The starting design was a 77-residue minibinder that laid its first helix along the target, with smaller contributions from its second and third helices. The target was RNA polymerase subunit sigma-24 from Alteromonadaceae, or possibly one domain of it.

Target sequence: MFRQYRQTGDTAALSALYDQHSNNLYYYLLVMSDPITAADVTQKVWLKIIESCHDYQDKGRFQAWLFTIGHRMLIDEFRANKRWQADTDPDTLGAPLLTNIDTSDFHQLLKQLPFAQREAFSLQQEGFSLQDIATICSVPVETVKTRLRYARNTLRKHWKES

Starting binder: MRRRRRASREELLQDAEIAAAIYFVLKYEDDLPDLEEALREFLARFRREFEEIGLDLDRAREFVRRVYRRFLRDLRE

Modelled complex:
């Protein structure tokens, strides 16, 4: 579908990709930030896709490419915002509470994860492989494995303390 | 204390997926049960939440199978 858009400029193909992927991207960005930032970055990502479709290497991993752009733009947005202090763990800003389902204990635990752990865990739930997460986050696969192990341990620790 | 804004159906589904993933982490640490045991325990815990978002039992089973397979994949890799 994205290959079809690249080759023909078919806006129906682009619209189908948006409908297929935009909600998953928005949700990831929401978990990592807030509704205003998530909406803004989502729109910027799709504008970037339109402008930069020739840069995609056509490896059949459009969703991973999409999230790589989203991740980069989120970090840039945080750096432009006074809340980002250029250290490697911005979780002191906190993610917004997910208030839509009465599962608040689990969403509180997710909110308490340090940024790198929350990011890796959330991308895993989007269905990404360890290699895709490594690509999205620009870290080695072994770092992703460590972050996911720490995320599980942090979730267990905070659950026992709560 | 009720939420002030109603979530879209997609947001509710994604919230349920995160809750399921955290539940598996908390419930099953390093020992992964068989799929049918995981299904039974998860549905007993979250049946009401699934009913609130309009998932029937068959769709809830498929939802849990999807989350379980992601968890299993990560344990193998």
């Amino acid at each position: 579908m994205f290959r079809q858009y690249r080759q023909t400029g078919d806006t129906a193909a682009l619209s189908a990709l948006y409908d297929q992927h935009s909600n998953n991207l928005y949700y990831y960005l929401l978990v990592m930030s807030d509704p205003i930032t998530a909406a803004d970055v989502t729109q910027k990502v799709w504008l970037k896709i339109i402008e930069s479709c020739h840069d995609y290497q056509d490896k059949g991993r459009f969703q991973a490419w999409l999230f790589t752009i989203g991740h980069r733009m989120l970090i840039d947005e945080f750096r432009a915002n006074k809340r980002w202090q250029a250290d490697t763990d911005p979780d002191t800003l906190g993610a917004p509470l997910l208030t839509n389902i009465d599962t608040s204990d689990f969403h509180q635990l997710l909110k308490q994860l340090p940024f790198a752990q929350r990011e890796a865990f959330s991308l895993q739930q989007e269905g990404f492989s360890l290699q895709d997460i490594a690509t999205i986050c620009s870290v080695p696969v072994e770092t992703v494995k460590t972050r996911l192990r720490y995320a599980r341990n942090t979730l267990r620790k905070h659950w026992k303390e709560s | 204390m009720r939420r002030r804004r109603r979530a879209s159906r997609e947001e509710l589904l994604q919230d349920a997926e995160i809750a399921a993933a955290i539940y598996f982490v908390l419930k099953y640490e390093d020992d992964l049960p068989d799929l049918e045991e995981a299904l039974r325990e998860f549905l007993a815990r979250f049946r009401r939440e699934f009913e609130e978002i309009g998932l029937d039992l068959d769709r809830a089973r498929e939802f849990v199978r999807r989350v379980y397979r992601r968890f299993l994949r990560d344990l193998r890799e």

All structures and binding outcomes were computed, and none was measured.

The first step combined p.Glu10Asp, p.Glu29Ile and p.Asp74Asn. Binder Glu10 in the first helix had touched target Asn23, Glu29 in the following loop had met target Arg156, and Asp74 in the third helix had hydrogen-bonded to target Gln124. Modeling suggested that the binder lost affinity. It could not be placed reliably, leaving the cause open.

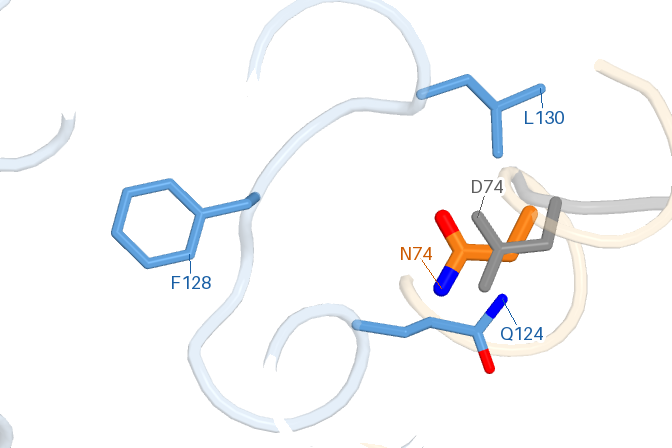
The p.Asp74Asn swap laid onto the earlier pose, with the old side chain gray, the new one orange, and target Gln124, Phe128 and Leu130 blue. In every panel, a dashed line is a polar contact in that particular model; the description keeps to bonds found in a majority of the models.

Next came p.Arg3Ile, p.Leu26Asp and p.Glu29Ile. Binder Arg3 had no regular partner, Leu26 lay against target Phe106, Arg156 and Trp159, and Glu29 shared that arginine. The predicted verdict was an impaired binder. No dependable pose emerged, though placing a carboxylate among aromatic rings was plausibly costly.

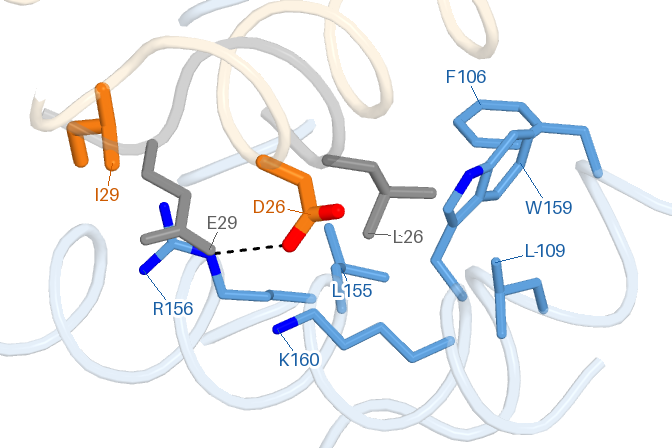
The p.Leu26Asp and p.Glu29Ile swaps with target Phe106, Arg156 and Trp159.

The swaps p.Glu17Ile, p.Ala21Gly, p.Arg70Gln and p.Arg73Ser centered on target Gln125, which binder Glu17 grazed, Ala21 touched and Arg70 hydrogen-bonded at the backbone. Ala21 also met target Phe121, and binder Arg73 brushed target Phe128. The variant was expected to bind more loosely. Its placement was uncertain; glycine may have destabilized the first helix.

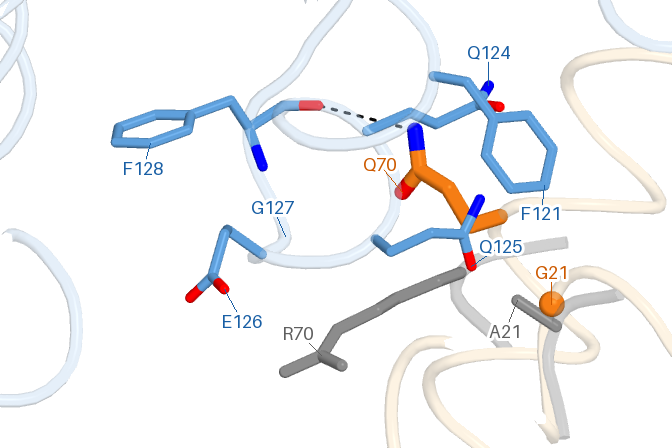
The p.Arg70Gln and p.Ala21Gly swaps with target Phe121, Gln124 and Gln125.

Midway along the first helix, p.Ile18Met replaced a residue touching target Tyr27, His107, Leu110 and Gln125. This was a large upgrade to predicted binding and was carried forward. Met18 kept target Leu110 and Gln125 but traded the others for Phe121 and Ser122, while binder Glu11 gained target Leu30. The flexible, unbranched side chain probably reached where isoleucine could not.

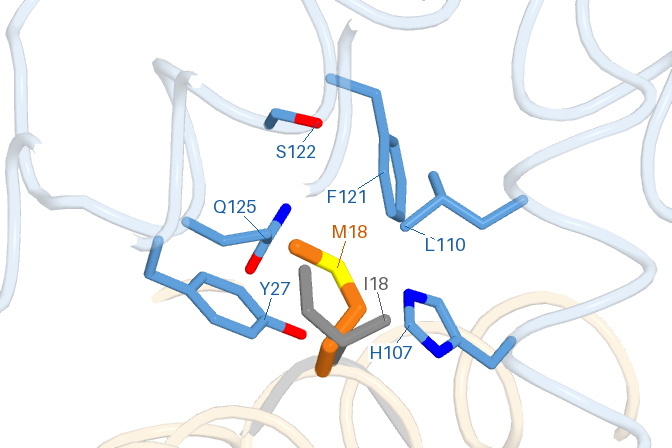
The p.Ile18Met swap among target Leu110, Phe121, Ser122 and Gln125.

On that background, p.Met1Glu and p.Arg2Asn altered the free amino terminus, while p.Ala21Phe and p.Ile22Phe changed interface residues. Ala21 had touched target Gln125, and Ile22 target Phe106, Phe121 and Leu155. The binder was predicted to bind far more weakly. No convincing complex resulted, perhaps because the rings overfilled a closely fitted surface.

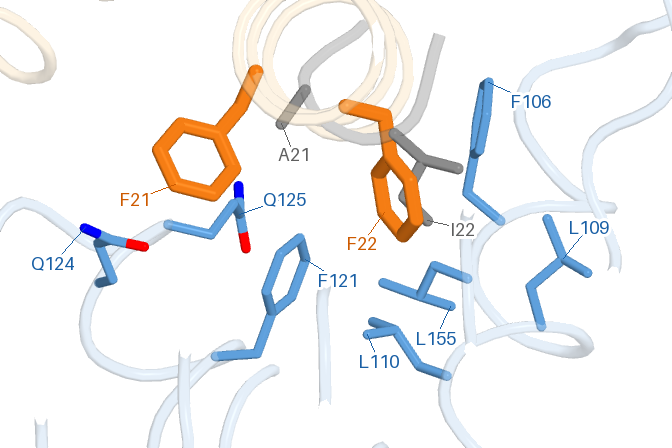
The p.Ile22Phe and p.Ala21Phe swaps with target Phe106, Phe121 and Gln125.

Another step joined p.Arg4Tyr, p.Tyr23Gln and p.Tyr28Phe. Binder Arg4 had been unengaged, Tyr23 rested on target Phe106, and Tyr28 skimmed target Arg156. Computed binding was far weaker. The pose was unresolved, but losing the aromatic ring at binder position 23 was a possible cause.

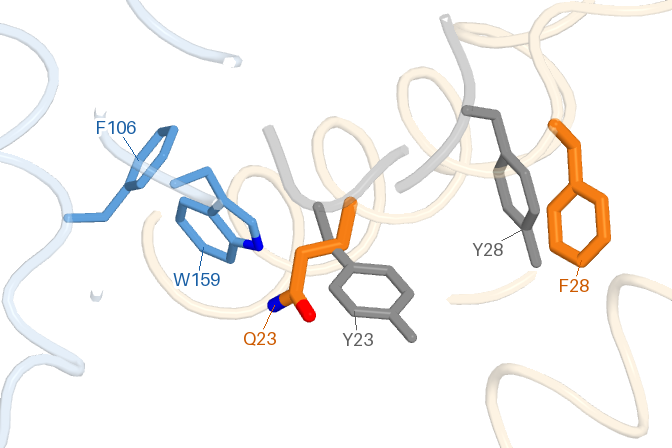
The p.Tyr23Gln and p.Tyr28Phe swaps with target Phe106 and Trp159.

Then came p.Met1Phe, p.Glu11Tyr, p.Gln14Asp and p.Met18Thr. Binder Met1 had been free, Glu11 touched target Leu30, Gln14 lay on target Tyr27 and hydrogen-bonded to target Asn23 and Asn24, and Met18 reached target Phe121. Modeling suggested a large loss of affinity. No trustworthy pose remained; threonine may have been too short, although the swaps could not be separated.

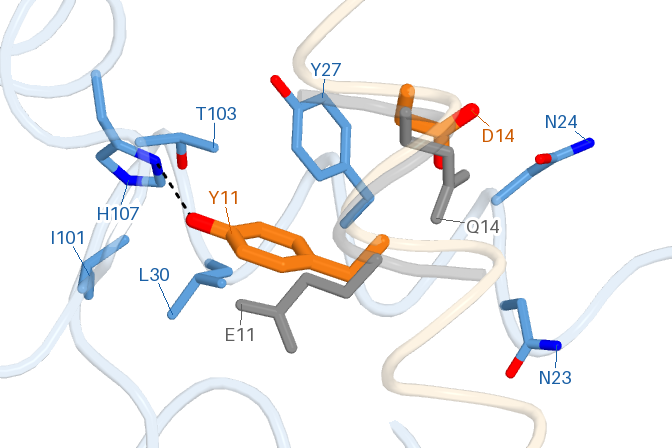
The p.Glu11Tyr and p.Gln14Asp swaps with target Asn23, Asn24, Tyr27 and Leu30.

At the carboxyl terminus, p.Glu77Leu changed a residue resting on target Leu130. The computed verdict was a roughly equivalent binder, and the swap was not kept. Leucine added target Lys145 and Leu148, and binder Glu29 formed a salt bridge with target Lys160, but these extra contacts brought no evident benefit.

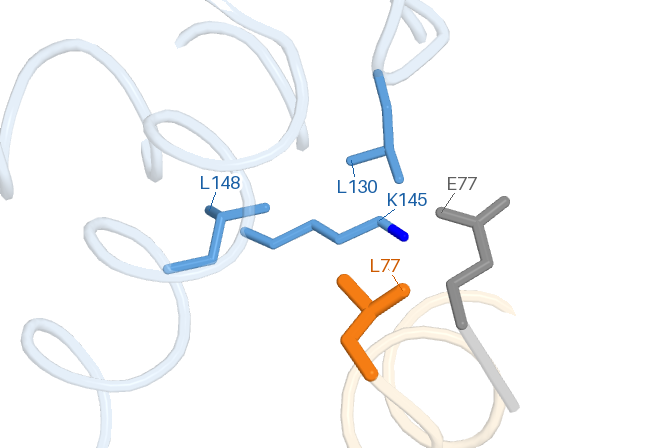
The p.Glu77Leu swap beside target Leu130, Lys145 and Leu148.

In the second helix, p.Phe46Gly removed a ring that met target Phe106. The binder was expected to hold more loosely. Glycine made no lasting contact, suggesting a cost from lost packing or a less stable helix.

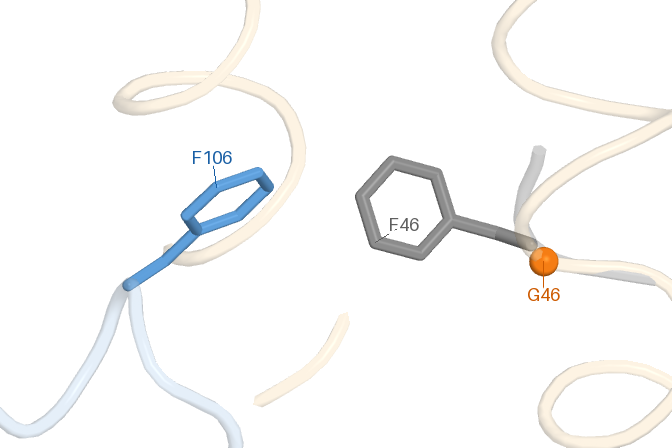
The p.Phe46Gly swap beside target Phe106.

The swap p.Arg3Leu changed a tail residue without a regular partner. It was about neutral for predicted binding and was left behind. Leucine only grazed target Leu97, probably too lightly to matter.

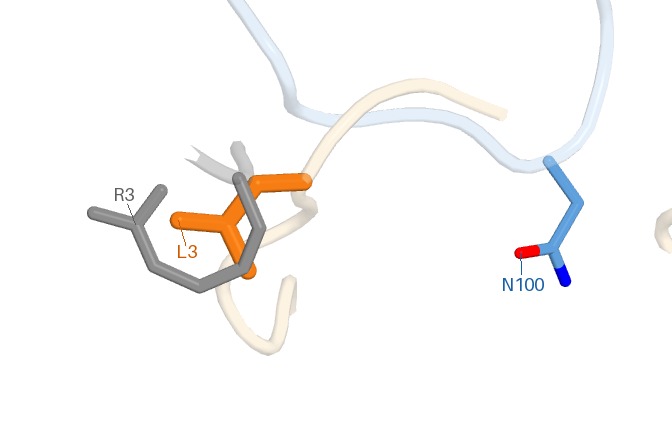
The p.Arg3Leu swap with target Asn100.

Among p.Arg2Ser, p.Arg4Glu, p.Glu10Arg and p.Phe24Leu, only the swap at position 10 affected a contact, with target Asn23. The variant was predicted to bind more weakly. Arg10 preserved that contact, while binder Val25 lost target Leu155; the contacts offered no clear culprit.

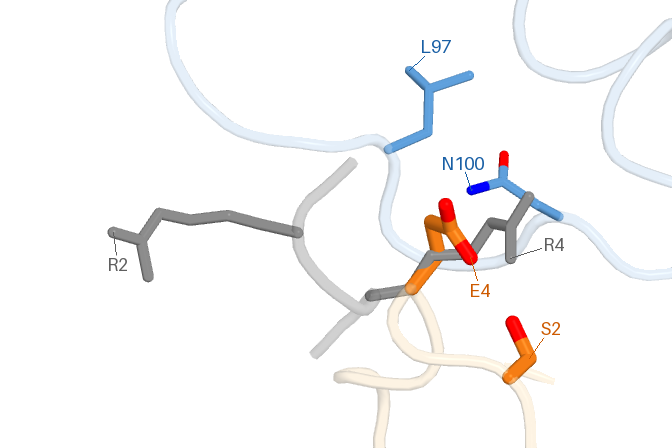
The p.Arg4Glu and p.Arg2Ser swaps with target Leu97 and Asn100, the old binder laid onto the new pose.

The next step introduced p.Glu11Arg, p.Gln14Lys and p.Tyr23Trp. Glu11 had touched target Leu30, Gln14 target Asn23, Asn24 and Tyr27, and Tyr23 target Phe106. Modeled binding was stronger, and all three joined Met18 in the best design so far. Arg11 spanned target Tyr27 and Leu30, Lys14 formed a salt bridge with target Glu126, and Trp23 retained target Phe106. Charge pairing and a broader ring may both have helped.

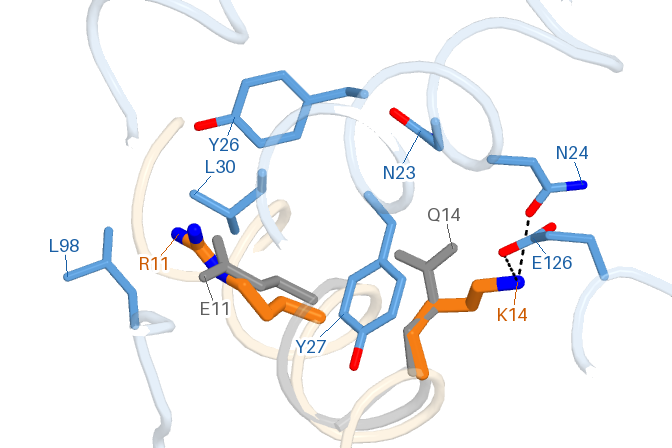
The p.Gln14Lys and p.Glu11Arg swaps with target Tyr27, Leu30 and Glu126.

That design received p.Arg11Asn, p.Tyr28Trp, p.Glu29Val and p.Glu77Ser. Binder Arg11 had covered target Tyr27 and Leu30, Tyr28 and Glu29 engaged target Arg156, and Glu77 met target Leu130. Modeling suggested reduced affinity. Asn11 hydrogen-bonded to target Asn23 instead, and Val29 could not keep the salt bridge to target Arg156. Either change might have contributed.

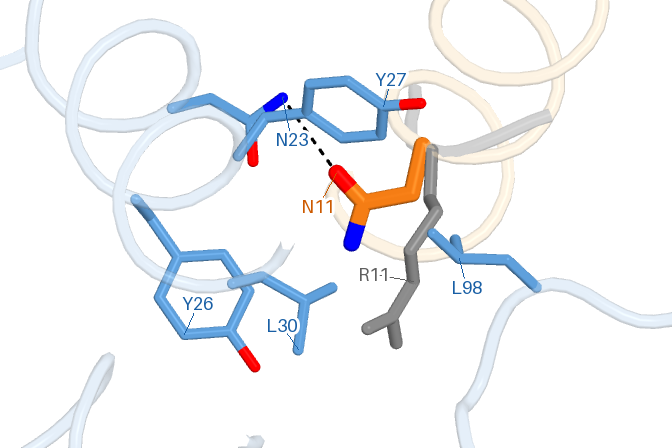
The p.Arg11Asn swap with target Asn23, Tyr27 and Leu30.

The swaps p.Glu10Phe, p.Met18Arg and p.Trp23His respectively altered a hydrogen-bond partner of target Asn23, the residue reaching target Leu110 and Phe121, and the ring on target Phe106. The predicted verdict was a poorer binder. Phe10 lay against target Asn23 and Asn24, Arg18 paired with target Glu126 but left Leu110 and Phe121, and His23 scarcely reached target Phe106. Lost nonpolar packing apparently outweighed the new salt bridge.

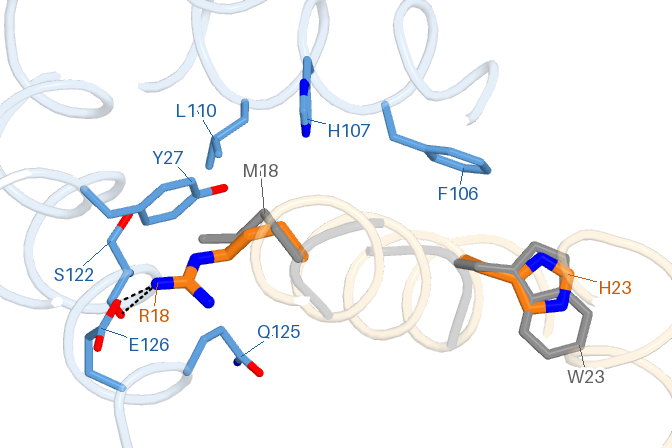
The p.Met18Arg and p.Trp23His swaps with target Phe106, Leu110 and Glu126.

Alone, p.Met18Leu replaced the side chain lying among target Leu110, Phe121, Ser122 and Gln125. The binder was expected to bind less tightly. Like isoleucine, leucine touched target Tyr27 and missed Phe121 and Ser122, suggesting that reach mattered as well as hydrophobicity.

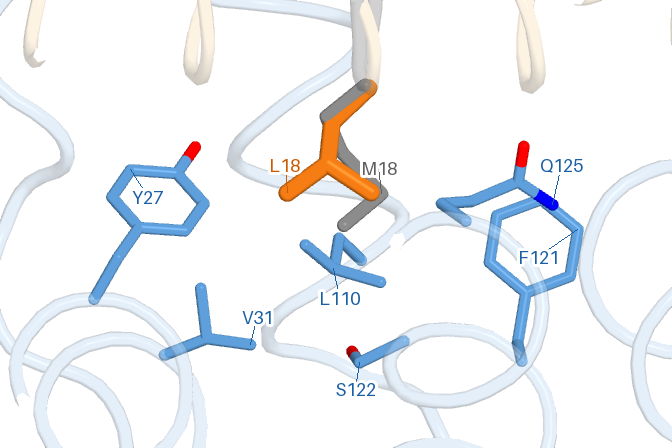
The p.Met18Leu swap with target Tyr27, Leu110, Phe121 and Ser122.

With p.Phe46His, the second helix again changed where it met target Phe106. This was a downgrade to computed binding. Histidine held no stable contact, and binder Ala19 lost target Thr103. As with glycine, the loss of a large nonpolar ring seemed responsible.

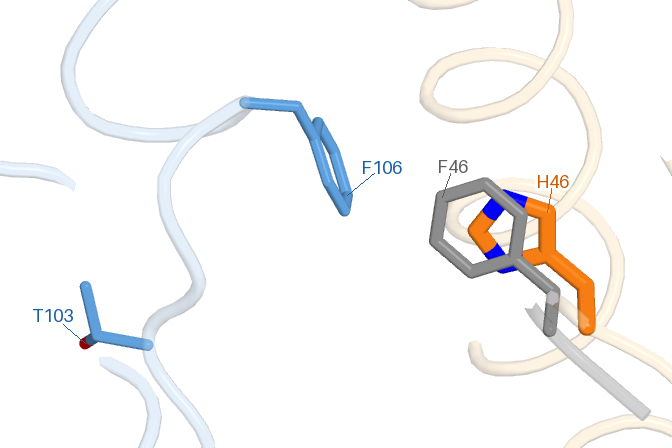
The p.Phe46His swap with target Thr103 and Phe106.

A further step combined p.Glu10Arg, p.Arg70Gln, p.Phe71Leu and p.Asp74Gly. Binder Glu10 had hydrogen-bonded to target Asn23, and Arg70 and Asp74 to target Gln124; Phe71 brushed target Arg152, with which Asp74 formed a salt bridge. The variant was predicted to bind more strongly and became the best design so far. Gln70 hydrogen-bonded to target Gln125 and the Gln124 backbone, Arg10 rested on target Asn23, and Leu71 and Gly74 skimmed target Arg152. Binder Met18 gained target His107, while Phe46 left target Phe106. These mixed changes did not readily explain the gain, and both p.Glu10Arg and p.Arg70Gln had appeared in losing combinations.

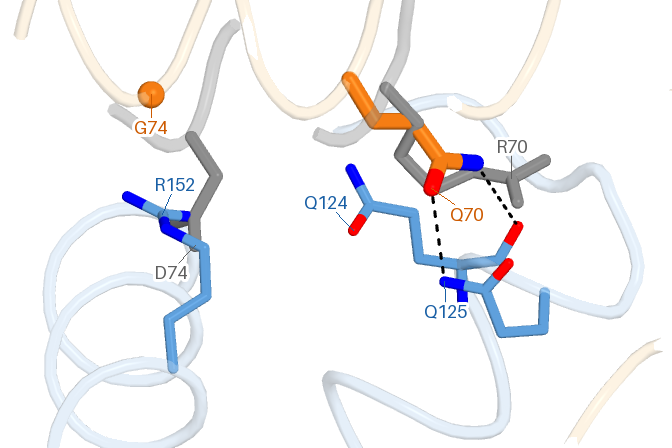
The p.Arg70Gln and p.Asp74Gly swaps with target Gln124, Gln125 and Arg152, the old binder laid onto the new pose.

In the loop after the first helix, p.Leu32Glu changed a residue outside the interface. Predicted binding was weaker. Glutamate also found no partner, and binder Met18 lost target His107. An effect on the binder's own fold was conceivable, but the contacts did not settle it.

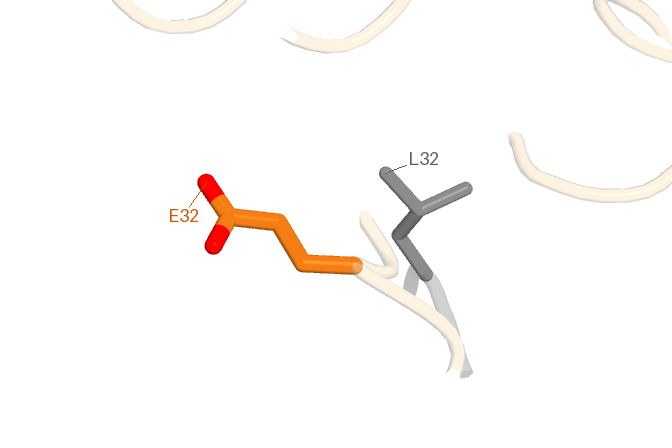
The p.Leu32Glu swap, with no target residue near enough to draw.

In the third helix, p.Arg73Thr replaced a residue that grazed target Leu130. Modeling suggested that the binder roughly retained its affinity, and the swap was not adopted. Threonine made no regular contact, so that light touch seemed dispensable.

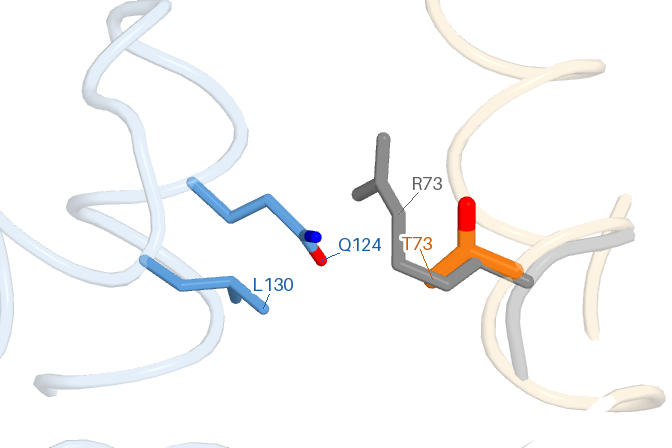
The p.Arg73Thr swap with target Gln124 and Leu130.

The best design overall came from step 17 and carried p.Glu10Arg, p.Glu11Arg, p.Gln14Lys, p.Ile18Met, p.Tyr23Trp, p.Arg70Gln, p.Phe71Leu and p.Asp74Gly. Its interface was modeled with confidence, and its predicted binding far exceeded that of the starting design.

Final binder: MRRRRRASRRRLLKDAEMAAAIWFVLKYEDDLPDLEEALREFLARFRREFEEIGLDLDRAREFVRRVYRQLLRGLRE

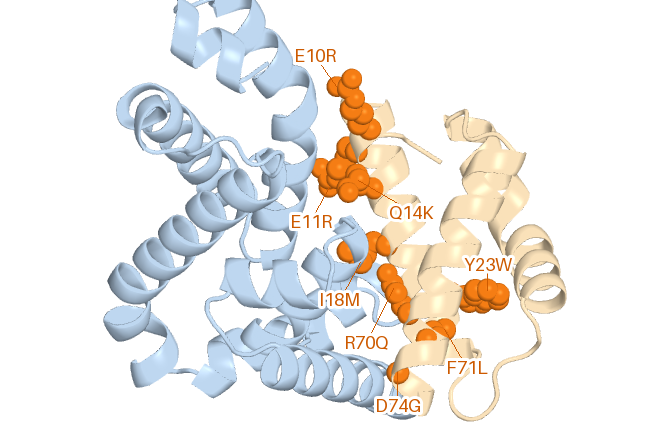
The final complex, with the target pale blue, the binder pale orange, and side chains differing from the start as orange spheres.

The predictions favored a first helix presenting a nonpolar face to target Phe106, Leu110, Phe121 and Leu155. The clearest preference was for long, flexible methionine at binder position 18. The best design also kept small Ala21, aliphatic Ile22, Val25 and Leu26, and a large aromatic residue at 23, although none of these was tested alone. Around that core, the favored combinations placed binder Arg11 over target Tyr27 and Leu30, Lys14 opposite target Glu126, acidic Glu29 near target Arg156 and Lys160, and a hydrogen-bonding residue at 70 beside target Gln124 and Gln125.

The predictions disfavored replacing binder Phe46 with glycine or histidine, or Leu32 with glutamate. Combinations that put charge at binder positions 18 or 26, bulky rings at 21 and 22, or a smaller polar residue at 23 also fared poorly, while extra nonpolar contact at either terminus offered no clear predicted gain.